Improving a Small Helical Binder One Round at a Time

The target is a helix-turn-helix type 11 domain-containing protein, and the sequence used here may be only one domain of it. Helix-turn-helix domains are best known for binding DNA. The binder is a 67-residue minibinder.

Target sequence: MSNEKESAPVSSGTLTQKKILISDLLHEGAEKGTTLAELVQLTGEDERSIRRRIQAERKAGKLILADCKNGYFLPTSTLDIQRFISSMSRRSREIAAISHAAEDALLKMTGQETLWGWQNG

Starting binder sequence: SSENLKEARSLAKEFKKALKKLKKEGKFKSEDEKEDLKSAFTSVIVHLLKLYGLDEPAKEFEEVLNQ

A model of the two together, with the target as the first chain:
Amino acid sequence: MSNEKESAPVSSGTLTQKKILISDLLHEGAEKGTTLAELVQLTGEDERSIRRRIQAERKAGKLILADCKNGYFLPTSTLDIQRFISSMSRRSREIAAISHAAEDALLKMTGQETLWGWQNG
Amino acid sequence: SSENLKEARSLAKEFKKALKKLKKEGKFKSEDEKEDLKSAFTSVIVHLLKLYGLDEPAKEFEEVLNQ
């Protein structure tokens, strides 16, 4: 029984979607991530529905990170955000190029070498 | 400034190009997986830009990315 607090199996994909966000079910920190399978259990919705809700919440301004090992989580600080961008470089050459381009563009636009890391040296 | 808008556009175009290449190479198991990566990265960039008061570059990034 993994259900607590009756994040209950209210009929999936209706009223609770509009009141309770996926991000409201998530915890801070990569080590406290919630897998997609766990979100299926918590909401009673299928994986596709949950992914689309997460996409919509991201478009609405929610910062929801993902880690293929731990699942979905909220960042604890800008350090987690930096780690997300940096971790992308390990997934493929094309993503690594984007991770580096993002770091470079962010530096140019913000003027901050340590945008997310307080100290890099 | 107009330099920041250029940087935001360039980053968005590079990201679109990378996503298309990864899809062509079969690196995504589904369209949903690709969209998950796209939305995660978009939200991160937009969040950081807005945090530093760069709302117009953030808007430009989103607009170009979603063209």

The binder lies on the target mainly through its first two helices. Along helix 1, Leu11, Phe15, Ala18 and Leu22 face a largely nonpolar stretch of the target running from Ile95 to Ala105, while Glu7 pairs with the target's Lys108 and Lys21 with its Glu94. Helix 2 is more mixed. Asp32 and Asp36 meet the target's arginines Arg48, Arg51 and Arg58, and Phe41, Val44 and Leu48 cover nonpolar residues including Phe84, Ile85 and Leu106. Further along, Tyr52 reaches the target's Thr110 and Leu115. Nothing here has been tested at the bench: the structures, and every effect on binding, are a model's predictions.

Each round tries one or two swaps on the best design so far, called the reference. A swap is carried forward only if its round is predicted to improve on that reference.

The first round pairs Ala18Ile with Ala40Trp. In the starting design, Ala18 in helix 1 touches the target's Ile98, and Ala40 in helix 2 touches its Phe84. The way I see it, the pair is a predicted loss for binding, and the reference stays as it was. The model finds no reliable placement for the variant, so there are no new contacts to read. Both swaps put bulk where a small side chain sat, which may be hard to accommodate.

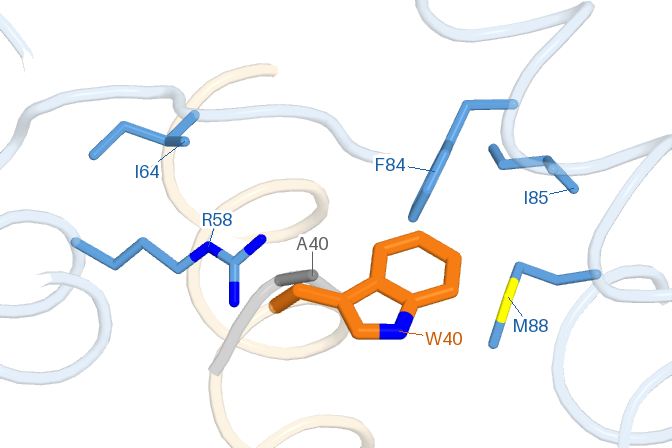
Ala40Trp near the target's Arg58, Phe84 and Met88, with the old side chain gray, the new one orange and target residues blue. These views use one predicted model apiece and draw its polar contacts as dashes; a bond that most other predictions lack is treated as absent in the text.

The second round combines Ala18Val with Asp32Glu. Ala18 touches Ile98, and Asp32, in helix 2, forms a salt bridge with the target's Arg48. The binder carrying both is predicted to match the reference, which is kept. Val18 now touches Glu94, while the binder's Glu14 takes up contact with Ile98. Glu32 keeps the salt bridge and adds contact with Arg51. Glutamate has the same charge as aspartate, which probably explains why that pairing survives.

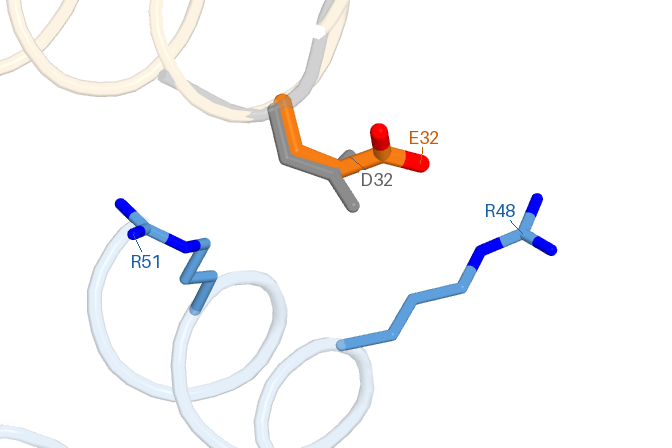
Asp32Glu beside the target's Arg48 and Arg51.

Next comes Lys21Arg alone. Lys21, in helix 1, packs against the target's Glu94 and forms a salt bridge with it. The call for this swap is that predicted binding is flat, and lysine stays. Arg21 still packs against Glu94, though the salt bridge is no longer seen, and a few helix 2 contacts shift. Since both side chains are positive, either may suit an acidic neighbor.

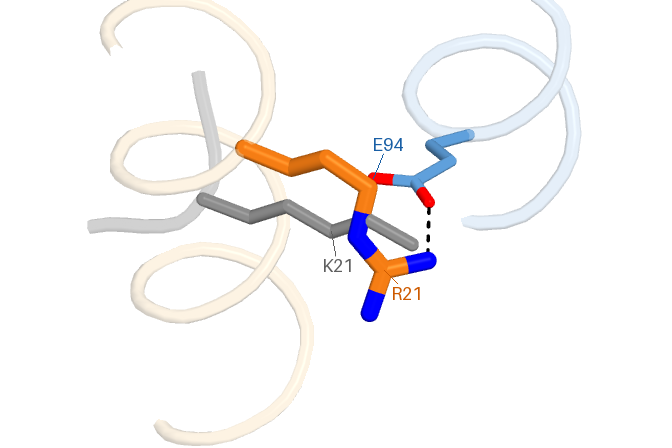
Lys21Arg beside the target's Glu94.

The fourth round tries Asp36Met. Asp36, in helix 2, is busy: it forms salt bridges with Arg51 and Arg58, accepts a place against Tyr72 with a hydrogen bond, and its backbone bonds to Arg58. The way I see it, replacing it is a predicted gain for binding, and Met36 joins the reference. The binder shifts on the target. Met36 touches Phe84, and elsewhere Glu33 gains a salt bridge with Arg91 and Leu37 reaches Met88. Contact between two nonpolar side chains may help, but the contacts alone don't show why this outweighs the lost charge pairs.

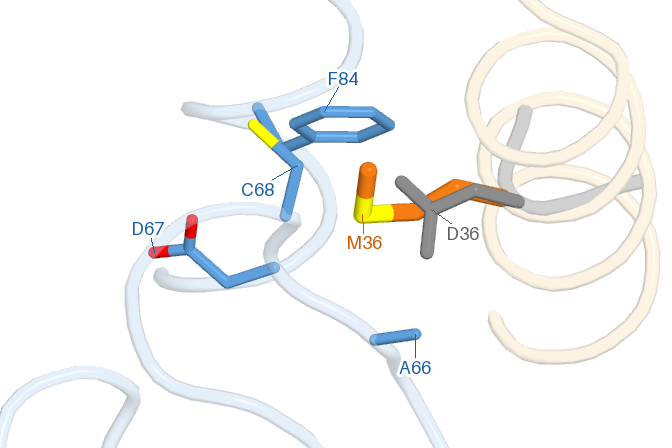
Asp36Met near the target's Ala66 and Phe84, with the old binder laid onto the new pose.

The fifth round pairs Glu33Asp with Ala40Val. In the reference, Glu33 touches Met88 and bridges to Arg91, while Ala40 touches Phe84 and Ile85. The binder carrying both swaps is predicted to underperform the reference, so neither is kept. Again the model settles on no dependable pose. Aspartate is shorter than glutamate and valine bulkier than alanine, so either change could contribute.

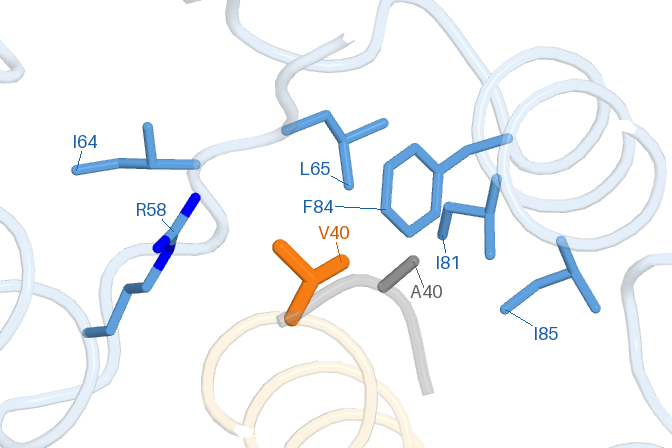
Ala40Val near the target's Leu65, Phe84 and Ile85.

Now Leu22Ala is tried with Tyr52Met. Leu22, in helix 1, packs on Glu94 and Ile95; Tyr52, near the end of helix 2, packs on Thr110 and Gln112. The call for this pair is that predicted binding is sharply down, and both original residues stay. No trustworthy pose emerges. Alanine removes much of leucine's nonpolar surface and methionine lacks tyrosine's ring, but the round cannot say which matters more.

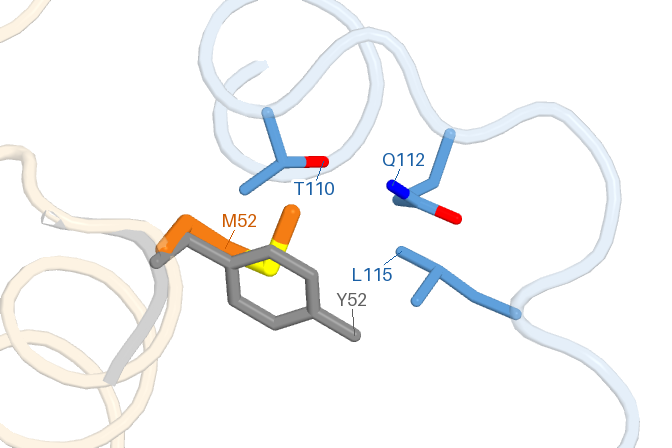
Tyr52Met near the target's Thr110, Gln112 and Leu115, laid onto the earlier design's pose.

The seventh round is Leu49Phe by itself. Leu49, in helix 2, packs on the target's Leu106 and Met109. The way I see it, this swap is a predicted loss for binding, and leucine remains. Phe49 touches the same two residues, but the binder shifts: Met36 loses Phe84, while Glu7 gains a salt bridge with Lys108. These mixed changes don't explain the result.

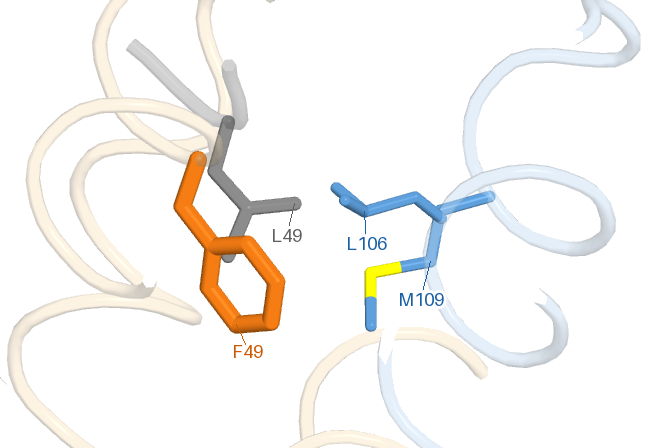
Leu49Phe against the target's Leu106 and Met109.

The next round joins Met36Glu with Ser43Ala. Met36 touches Phe84, and Ser43, one helix 2 position before Val44, touches Leu63. The binder carrying both is predicted to outperform the reference, and both swaps are carried forward. After another shift in pose, Glu36 forms a salt bridge with Arg58 and packs on Tyr72, Ala43 touches Arg58, and Glu7 pairs with Lys108. Opposite charges at Glu36 and Arg58 plausibly help, though the share owed to Ala43 is unknown.

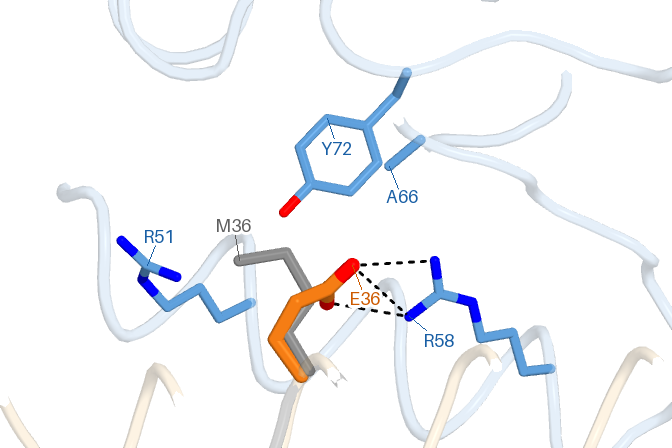
Met36Glu near the target's Arg58 and Tyr72, with the old binder laid onto the new pose.

Val44Gly and Tyr52Phe come next. Val44 packs on Phe84 and Ile85 from helix 2, and Tyr52 packs on Thr110 and Gln112. The call for the pair is that predicted binding is well down, and the reference is unchanged. The model offers no reliable arrangement. Glycine removes valine's nonpolar side chain entirely, while phenylalanine only drops tyrosine's hydroxyl; their effects cannot be separated here.

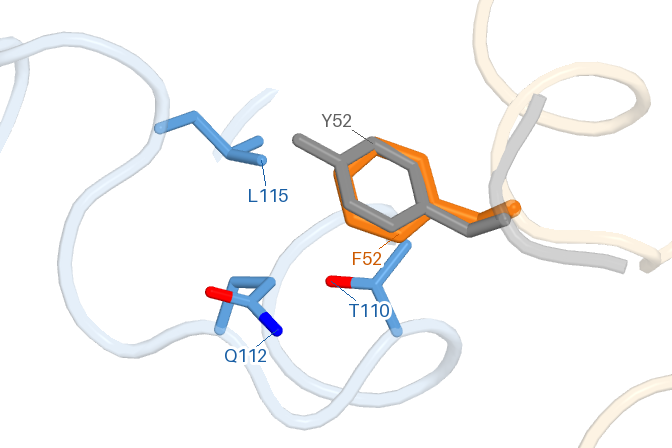
Tyr52Phe near the target's Thr110, Gln112 and Leu115.

The tenth round pairs Ser39Lys with Leu48Val, both in helix 2. Ser39 hydrogen-bonds to Arg58, and Leu48 packs on Ile81 and Leu106. The way I see it, this is a large predicted loss for binding, and neither swap is kept. With no dependable pose there are no new contacts to compare. Lysine would bring positive charge close to an arginine, a likely source of trouble, but the smaller Val48 may share the blame.

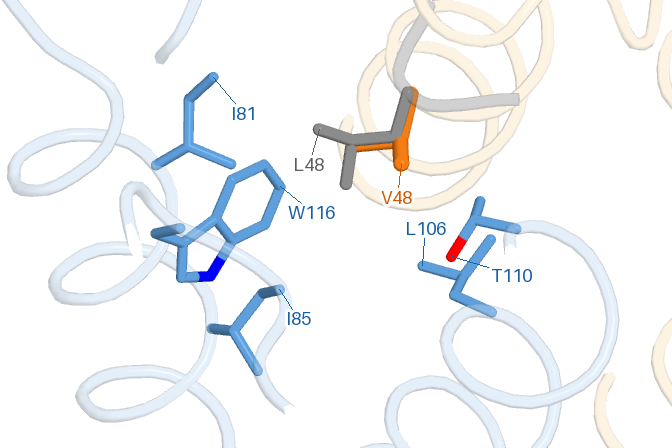
Leu48Val near the target's Ile81, Leu106 and Trp116.

Then Leu54Asn is tried alone. Leu54 lies in the loop after helix 2 and packs on Met109. The binder carrying this swap is predicted to match the reference, and leucine stays. Asn54's side chain hydrogen-bonds to the backbone of Met109, as does that of the binder's Asn4, while Glu7 loses its packing on Lys108. A polar contact seems to stand in for a nonpolar one.

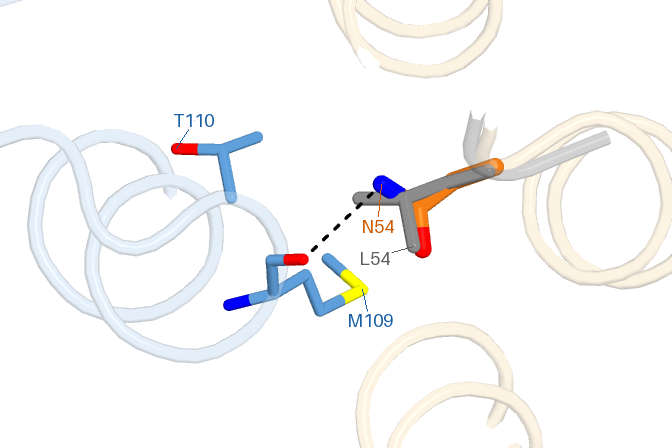
Leu54Asn near the target's Met109 and Thr110.

Leu22 returns, this time as Leu22Met with nothing else changed. The leucine packs on Glu94 and Ile95. The call for this swap is that predicted binding is strongly up, and Met22 enters the reference. It touches the same two residues. Around it, Lys27 gains a salt bridge with Glu94 as Lys21 loses its own, and Phe41 reaches Ile95. Methionine is nonpolar like leucine, which fits the retained contact, but the contacts don't account for so large a gain.

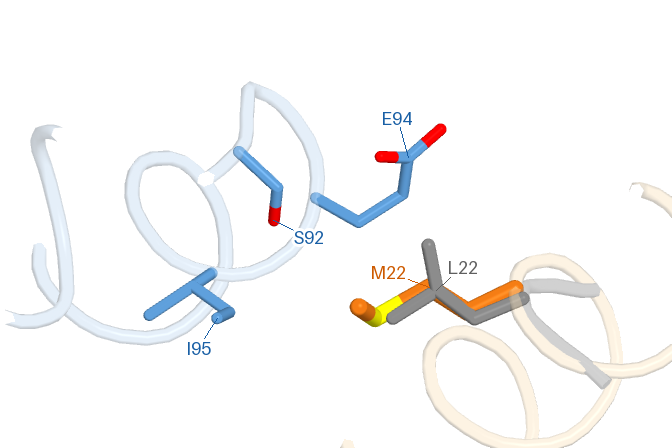
Leu22Met near the target's Ser92, Glu94 and Ile95.

The thirteenth round tests Ser39His alone. Ser39 still hydrogen-bonds to Arg58. The way I see it, this swap is a large predicted loss for binding, and serine is retained. His39 packs on and hydrogen-bonds to Gln55 instead, giving up Arg58. The larger side chain probably suits this spot less well than compact serine.

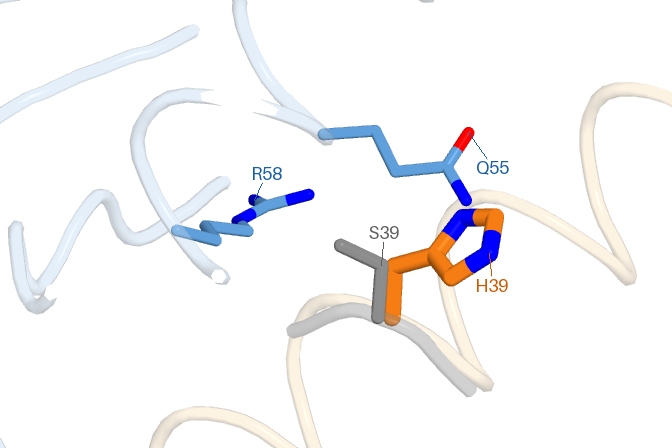
Ser39His near the target's Gln55 and Arg58.

Next, His47Phe is combined with Leu49Phe, a swap seen earlier on a different reference. His47 packs on Leu63, and Leu49 on Leu106 and Met109. The binder carrying both is predicted to outperform the reference, so both phenylalanines are carried forward. Phe47 keeps Leu63 and adds Ile81; Phe49 keeps its two partners. Replacing histidine with a fully nonpolar ring may suit Leu63 and Ile81, but His47Phe was never tried alone.

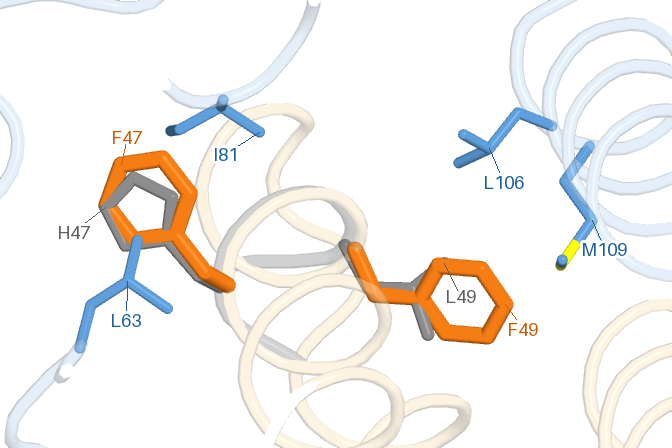
His47Phe and Leu49Phe near the target's Leu63, Ile81, Leu106 and Met109.

Leu51Met follows. Leu51, in helix 2, packs on the target's Trp116. The call for this swap is that predicted binding is flat, and leucine stays. Met51 touches Thr78 instead of Trp116. Both side chains are nonpolar and similar in size, which may be why the exchange costs little.

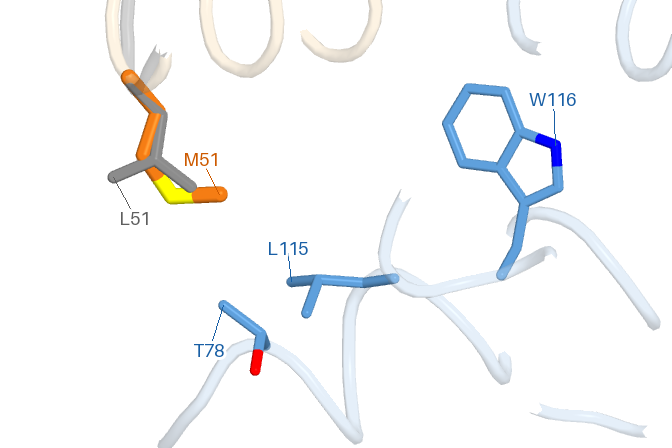
Leu51Met near the target's Thr78, Leu115 and Trp116.

The sixteenth round pairs Leu37Met with Ala40Gly. Leu37 packs on Met88 and Ile95, and Ala40 on Phe84. The way I see it, the pair is a predicted non-event for binding, and the reference stands. Met37 keeps both partners, Gly40 has only slight contact with Arg58 and Phe84, and Glu33 loses its salt bridge with Arg91. Methionine's nonpolar character probably preserves the contacts at position 37.

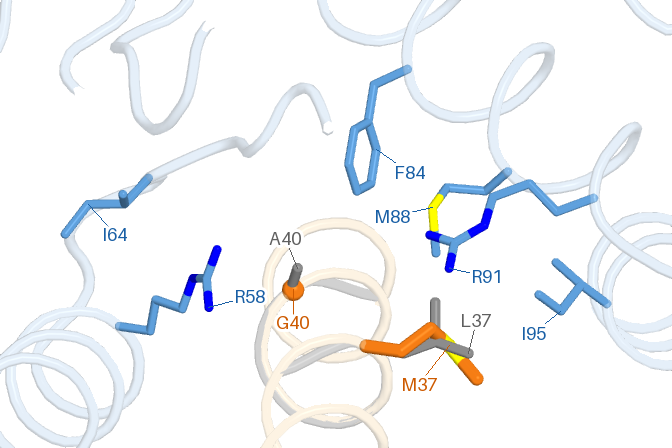
Leu37Met and Ala40Gly near the target's Phe84, Met88 and Ile95.

Another round joins Ala40Glu with Lys50Pro. Ala40 packs on Phe84, while Lys50, also in helix 2, has no steady contact with the target. The binder carrying both is predicted to fall far short of the reference, and neither swap is kept. Glu40 actually gains partners, touching Arg58, Leu65 and Phe84 and hydrogen-bonding to the backbone of Ala66, but Phe41 loses Ile85 and Ile95, and Glu33 loses Arg91. Proline fits poorly inside a helix, so Pro50 is a plausible culprit, though not an isolated one.

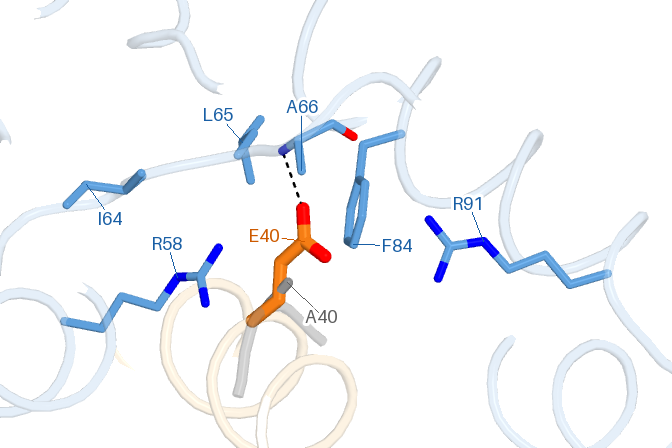
Ala40Glu near the target's Arg58, Ala66 and Phe84.

That was the last round. The overall best is the reference carrying Leu22Met, Asp36Glu, Ser43Ala, His47Phe and Leu49Phe, predicted to bind far better than the starting design.

Final binder sequence: SSENLKEARSLAKEFKKALKKMKKEGKFKSEDEKEELKSAFTAVIVFLFKLYGLDEPAKEFEEVLNQ

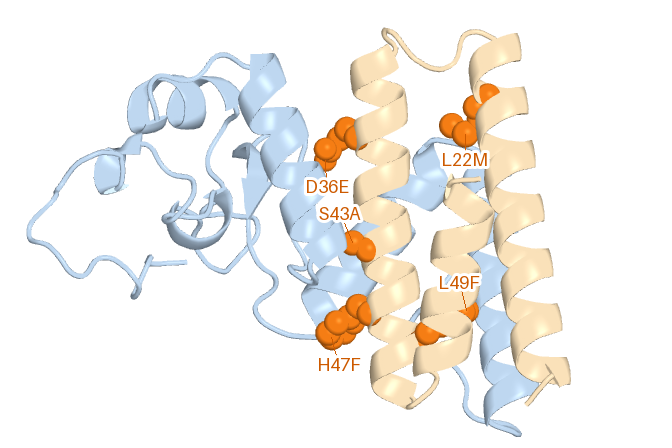
The whole final complex, with the target pale blue, the binder pale orange and the side chains that differ from the start as orange spheres.

What does this target want from a binder? The predictions favor a nonpolar core edged with matched charges. In helix 1, Leu11, Phe15 and Met22 cover the target's nonpolar helical surface. Methionine at position 22 is the clearest single gain, while alanine there appeared only in a failing pair. In helix 2, Phe41, Val44, Phe47, Leu48 and Phe49 continue the nonpolar face. Phe49 deserves caution: it lost alone on an earlier reference and gained later beside Phe47, so its value seems to depend on its surroundings.

Around that core, acidic side chains suit the target's arginines, with Asp32 and Glu36 as examples, and Lys21 and Lys27 suit Glu94. The rule is not absolute, since Met36 also beat the original Asp36. Glu25 stays close to the like-charged Glu94, a possible weak spot that no round tested.

Position 39 favors small, polar serine: histidine alone was costly, and lysine failed alongside another swap. Position 40 favors something small. Tryptophan, valine and glutamate all appeared in losing pairs, while glycine appeared in a neutral one. Tyr52 is best left alone, although both of its replacements came with a second change. Positions 21, 51 and 54 look more forgiving. The predictions advise against bulk at position 40, against replacing Ser39, and, more tentatively, against proline within helix 2.